The target is Immunity protein 8 from Actinomycetes, or possibly one domain of it. Its binding site combines the N-terminus with nearby strands, loops and helices.

Target sequence: MAIEYRLTLAGDIPLERVAELVSPEGFEESALPGYPRLLGADLQDTSGYTVSIYGGSDGYFDAEDDDGTQWEWEPDRHVNLVFHMPKDDPSGRSVPDMVRAVARVLAGRPEDAALVLNGNWLLLTRIAGILRRHRHAWWDNYGINDIFL

Starting antibody Fv: VH: DVQLQESGPSLVKPSQTLSLTCSVTGDSVESGVWSWIRKFPGNRLEYMGYVMLLGTTYYNPSLKSRISITRDTSKNQYYLDLNSVTTEDTATYYCANEVTGYWGQGTLVTVSA VL: DIVLTQSPATLSVTPGNSVSLSCRASQSIYSFLHWYQQKSHESPRLLIKYASTLASGIPSRFSGSGSGTDFTLSINSVETEDFGMYFCQQDYSLTETFGGGTKLEIK

Numbering runs sequentially along each chain. All structures and outcomes here are computed, not measured. Each step is compared with the reference, the best design so far.

## Step 1: Light-chain 91

Light-chain D91 forms a salt bridge with target K87 and backbone hydrogen bonds with M1 and A2. Should I prioritize D91->S when choosing binders to make?

Result: No; predicted binding falls sharply, and no reliable complex emerges. Serine lacks the negative charge that probably secures K87.

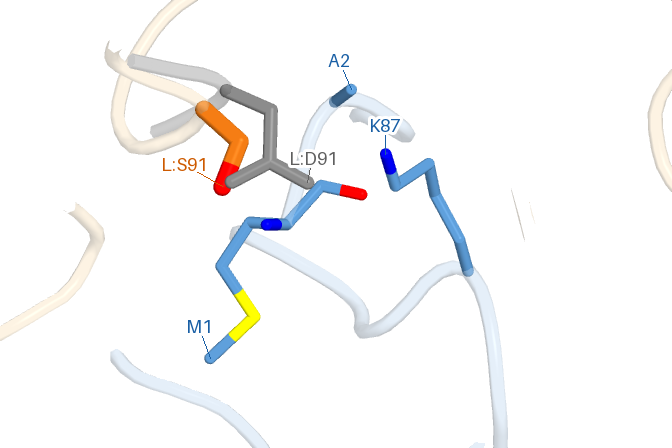
Light-chain D91->S overlaid on the reference pose near target M1, A2 and K87, with the old side chain gray, the new orange and the target blue. Here and below, any dashes link polar atoms that lie close in one sampled model; the text goes by what most predictions agree on, which may be fewer bonds.

## Step 2: Three loops

Heavy-chain V33, G55 and Y58 meet target K87, W121 (faintly) and N118, respectively; light-chain Y30 meets D42. Is binding better after heavy-chain V33->L/G55->A/Y58->R and light-chain Y30->V?

Result: No, it is predicted to be far worse. Without a dependable pose, no single change can be blamed.

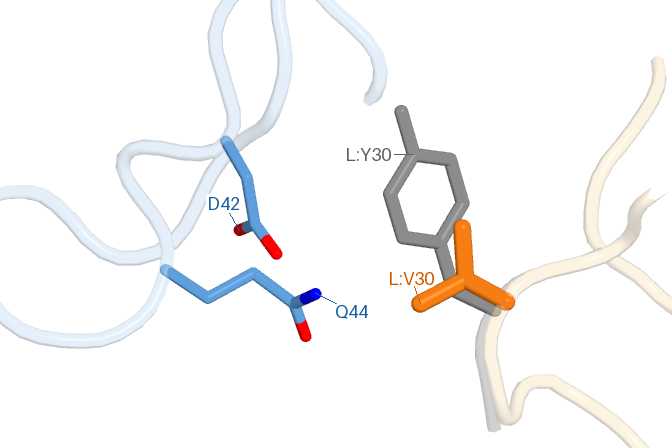
Light-chain Y30->V overlaid on the reference pose near target D42 and Q44.

## Step 3: Size and charge

Heavy-chain T56 touches target L117. Light-chain F32 touches M1 and Q44, while D91 and E96 pair with K87. Is complex formation favored by heavy-chain T56->Y and light-chain F32->L/D91->N/E96->R?

Result: Strongly disfavored in the prediction, with no convincing pose. Removing both acids and adding a positive charge beside K87 is a plausible cause.

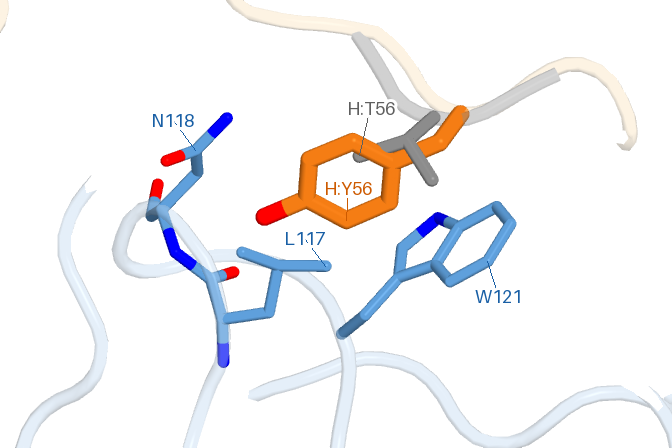
Heavy-chain T56->Y overlaid on the reference pose near target L117, N118 and W121.

## Step 4: Light-chain 92

Light-chain Y92 rests against target M1 and H84. With Y92->F, would binding get stronger?

Result: Yes, it is predicted to strengthen, and this becomes the reference. F92 keeps H84 but leaves M1, and heavy-chain T57 gains a backbone hydrogen bond to target N120. The ring apparently suffices without its hydroxyl.

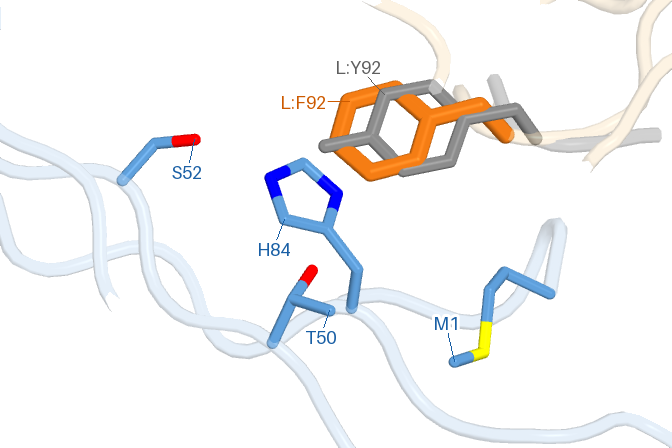
Light-chain Y92->F near target M1 and H84.

## Step 5: Both chains

Heavy-chain V33 touches target K87, Y50 hydrogen-bonds to A2 and N118, and L54 lies against W121, W138 and N141. Light-chain S93 grazes A2 and E4. Should I prioritize heavy-chain V33->A/Y50->I/L54->K with light-chain S93->F?

Result: No; expected binding drops steeply, leaving no trustworthy pose. Losing Y50's hydrogen bonds and placing a charge against the tryptophans may both contribute.

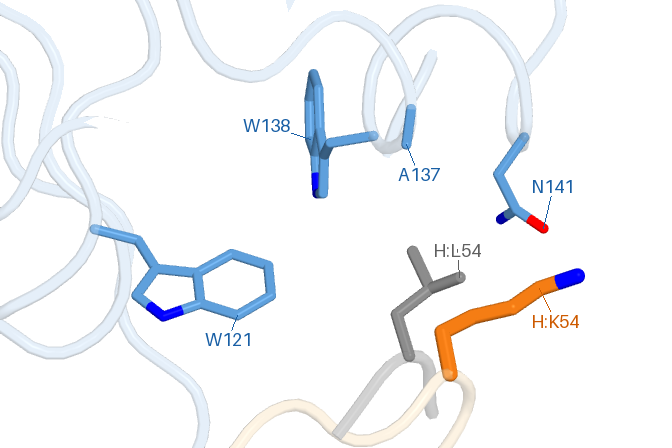
Heavy-chain L54->K overlaid on the reference pose near target W121, W138 and N141.

## Step 6: Light-chain 92 again

Light-chain F92 sits against target H84. Is binding better after F92->L?

Result: No, it is predicted to be worse. Leucine still touches H84 and adds a backbone hydrogen bond, but a flat ring probably fits the histidine better.

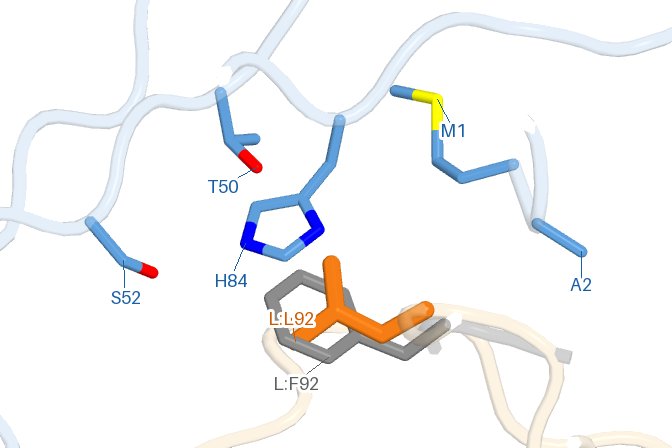
Light-chain F92->L near target M1, A2 and H84.

## Step 7: CDR-H2 and CDR-L1

Heavy-chain M52 and T56 touch target I3 and L117, respectively. Light-chain Y30 touches D42 and T50, and F32 touches M1 and Q44. Do heavy-chain M52->Y/T56->V and light-chain Y30->W/F32->Y favor complex formation?

Result: Favored in the model, so all are carried forward. Y52 keeps I3, V56 adds W121, and W30 extends to E28 and G40. Y32 hydrogen-bonds to T50 and the H84 backbone. Broader packing and new polar bonds probably outweigh heavy-chain T57's lost hydrogen bonds, though no change is isolated.

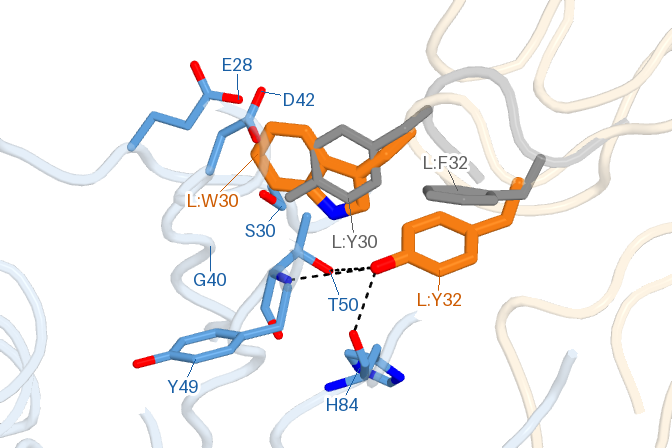
Light-chain Y30->W/F32->Y near target E28, G40, D42, T50 and H84.

## Step 8: Heavy-chain 98

Heavy-chain E98 now only brushes target M1 and K87. With E98->D, would binding get stronger?

Result: No, predicted binding stays about the same, and the reference stands. D98 hydrogen-bonds to M1 and K87, but heavy-chain V99 loses K87, perhaps offsetting the gain.

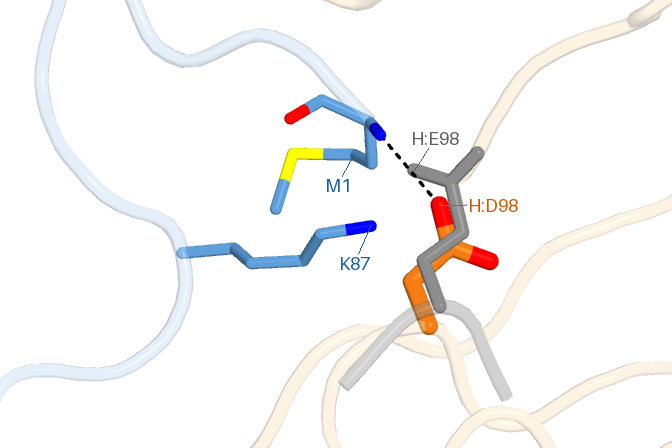
Heavy-chain E98->D near target M1 and K87.

## Step 9: Aromatic positions

Heavy-chain Y50 bonds to target A2 and N118, V56 touches L117 and W121, and Y58 grazes N118. Light-chain W30 spans E28, G40, D42 and T50. Should I prioritize heavy-chain Y50->S/V56->W/Y58->S with light-chain W30->Y?

Result: No; predicted binding falls a long way. S50 loses the hydrogen bonds, Y30 retreats to D42 and T50, and light-chain Y32 no longer bonds to T50. W56 reaches more of the target, but apparently cannot compensate.

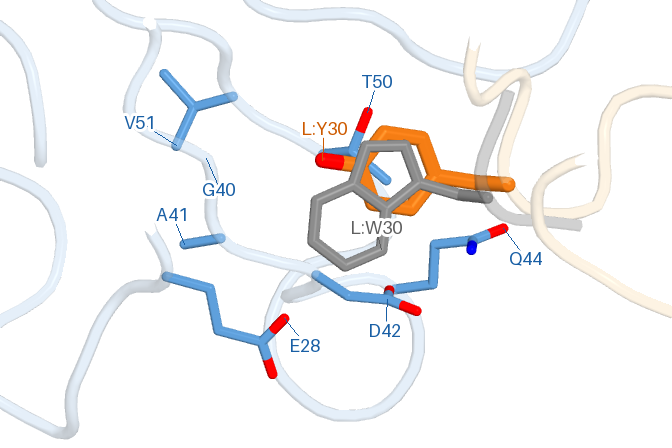
Light-chain W30->Y near target E28, G40, D42 and T50.

## Step 10: Larger rings

Heavy-chain L53 touches target Y142, and E98 grazes M1 and K87. Light-chain I29 has no stable contact, while Y32 bonds to T50 and H84. Is binding better after heavy-chain L53->F/E98->D and light-chain I29->V/Y32->W?

Result: Not better; the prediction is about unchanged. F53 shifts to N141, and D98 bonds to M1. W32 keeps a T50 hydrogen bond and packs against Q44, H84, M85 and P86, seemingly an even trade for tyrosine's bonds to the backbone.

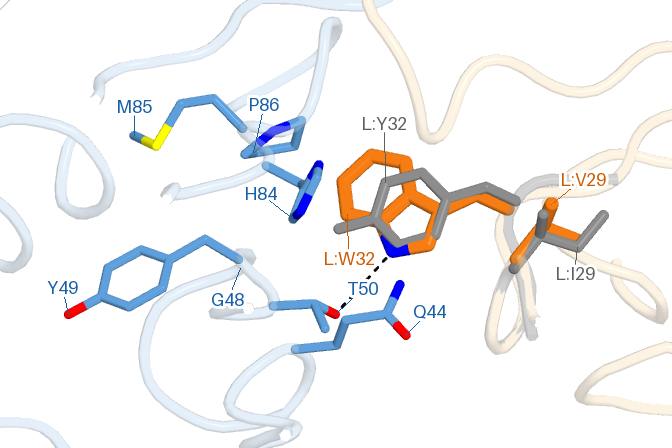
Light-chain I29->V/Y32->W near target Q44, T50, H84, M85 and P86.

## Step 11: Tyrosine at 53

From the same reference, with heavy-chain L53 against target Y142, do heavy-chain L53->Y/E98->D and light-chain I29->V/Y32->W favor complex formation?

Result: Modelled formation is essentially unaffected. D98 and W32 behave as before, while Y53 makes no lasting contact, suggesting this position contributes little.

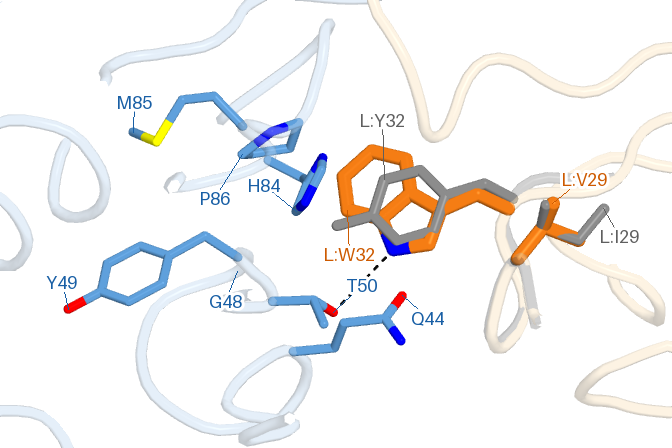
Light-chain I29->V/Y32->W near target Q44, T50 and H84.

## Step 12: Around CDR-L3

Heavy-chain T57 grazes target N118. Light-chain D91 pairs with K87, F92 touches H84, and E96 bonds to A2's backbone. With heavy-chain T57->Q and light-chain D91->I/F92->H/E96->Y, would binding strengthen?

Result: No, it is expected to weaken greatly, and no credible pose appears. Losing the acids near K87 is again a likely cause.

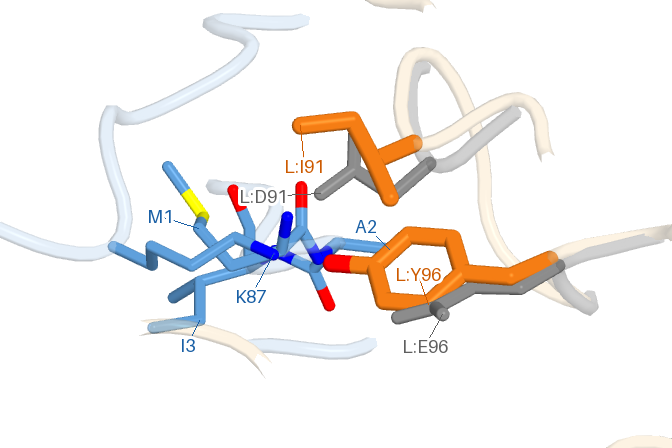
Light-chain D91->I/E96->Y overlaid on the reference pose near target M1, A2 and K87.

## Step 13: Light-chain 31

Light-chain S31 hydrogen-bonds to target Q44. Should I prioritize S31->N?

Result: No particular reason; predicted binding hardly moves. Asparagine keeps the bond, so either polar side chain seems adequate.

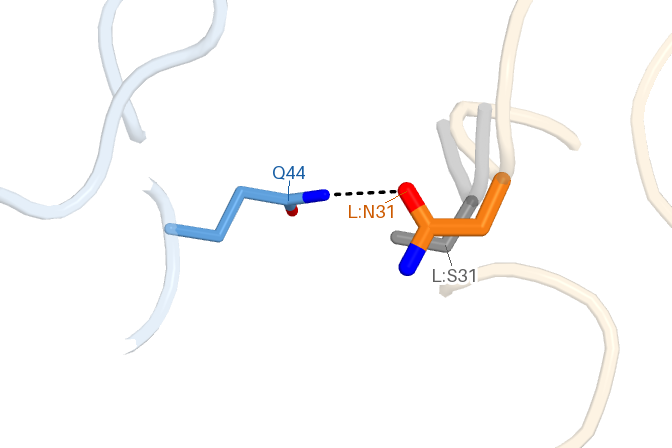
Light-chain S31->N near target Q44.

## Step 14: Reshaping two loops

Heavy-chain Y50 bonds to target A2 and N118, and L54 meets W121, W138 and N141. Light-chain S31 bonds to Q44, and Y32 to T50 and H84. Is binding better after heavy-chain Y50->W/L54->S and light-chain S31->P/Y32->T?

Result: No, it is computed to be much worse, with no reliable pose. Several packing and hydrogen-bonding groups change together, so their shares are unknown.

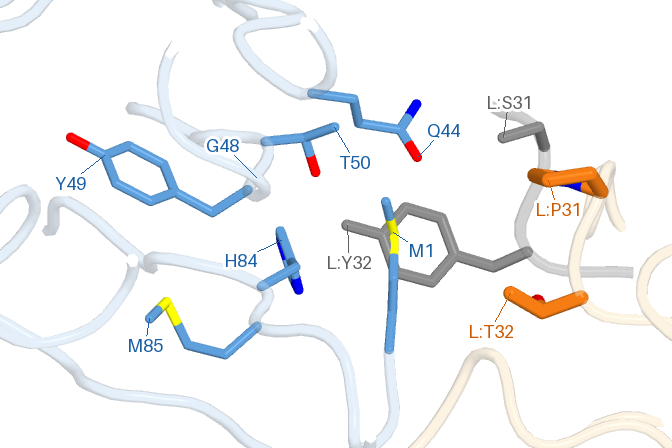
Light-chain S31->P/Y32->T overlaid on the reference pose near target Q44, T50 and H84.

## Step 15: Heavy-chain 53

Heavy-chain L53 lies against target Y142. Is complex formation favored or disfavored by L53->N?

Result: Neither, according to the prediction. N53 only skims Y142, again suggesting that this contact is dispensable.

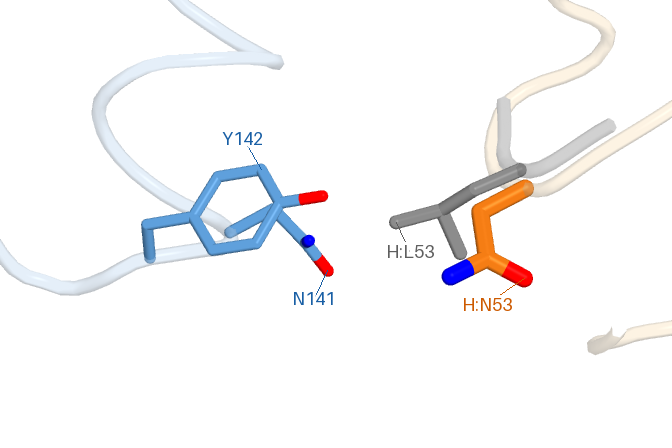
Heavy-chain L53->N near target N141 and Y142.

## Step 16: CDR-H3 and other loops

Heavy-chain L53 touches target Y142, E98 grazes M1 and K87, and V99 meets K87 and D88. Light-chain S31 bonds to Q44. With heavy-chain L53->N/E98->D/V99->I and light-chain S31->T, would binding strengthen?

Result: Yes, predicted binding strengthens, making this the reference. D98 forms a salt bridge with K87, I99 keeps K87 and D88, and heavy-chain V33 regains K87. N53 skims Y142, and T31 lets go of Q44. A snugger fit around K87 may explain the gain. L53->N and E98->D are each neutral alone, pointing to the other changes or the combination.

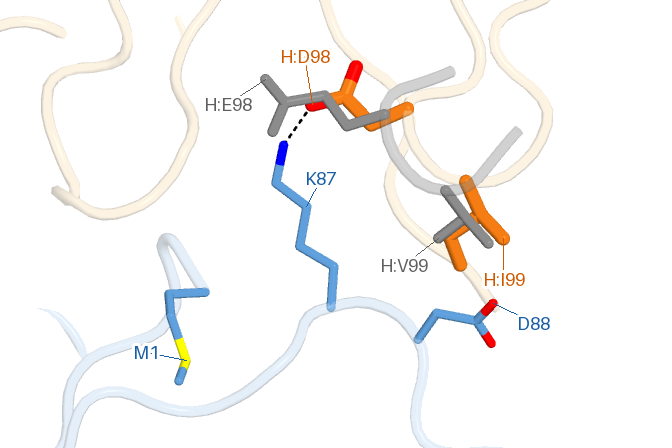
Heavy-chain E98->D/V99->I near target M1, K87 and D88.

## What the target wants

The best design combines steps 4, 7 and 16, and is predicted to bind far better than the start, with a confidently modelled interface.

Final sequence: VH: DVQLQESGPSLVKPSQTLSLTCSVTGDSVESGVWSWIRKFPGNRLEYMGYVYNLGVTYYNPSLKSRISITRDTSKNQYYLDLNSVTTEDTATYYCANDITGYWGQGTLVTVSA VL: DIVLTQSPATLSVTPGNSVSLSCRASQSIWTYLHWYQQKSHESPRLLIKYASTLASGIPSRFSGSGSGTDFTLSINSVETEDFGMYFCQQDFSLTETFGGGTKLEIK

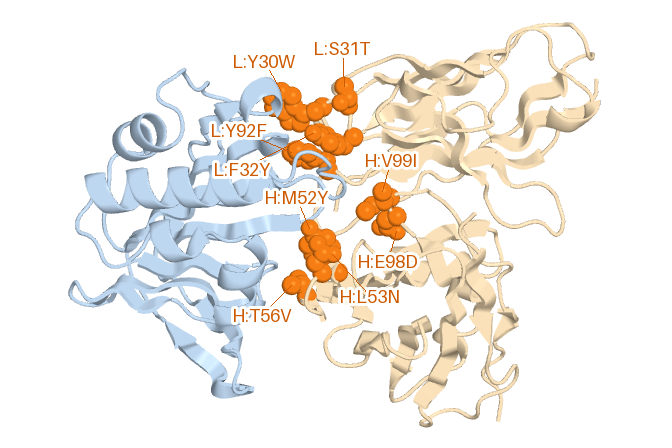
The final complex, with the target pale blue, the binder pale orange and side chains that differ from the start as orange spheres.

The predictions favor surrounding target K87 with acids (light-chain D91 and E96, heavy-chain D98), flanked by nonpolar heavy-chain V33 and I99. D91 has the clearest support, since replacing it alone is enough to lose the pose. Against target H84, light-chain 92 does better as phenylalanine than as tyrosine or leucine.

Evidence from grouped changes favors heavy-chain Y50 for hydrogen bonds to target A2 and N118, Y52 against I3, and nonpolar L54 and V56 over the patch formed by L117, W121 and W138. It also supports large aromatics at light-chain 30 and 32, near target D42, Q44 and T50. Heavy-chain 53 is tolerant, and light-chain 31 accepts small polar residues.

The predictions argue against removing negative charge near target K87, or shrinking several interface aromatics at once. Extra contacts alone do not guarantee better predicted binding.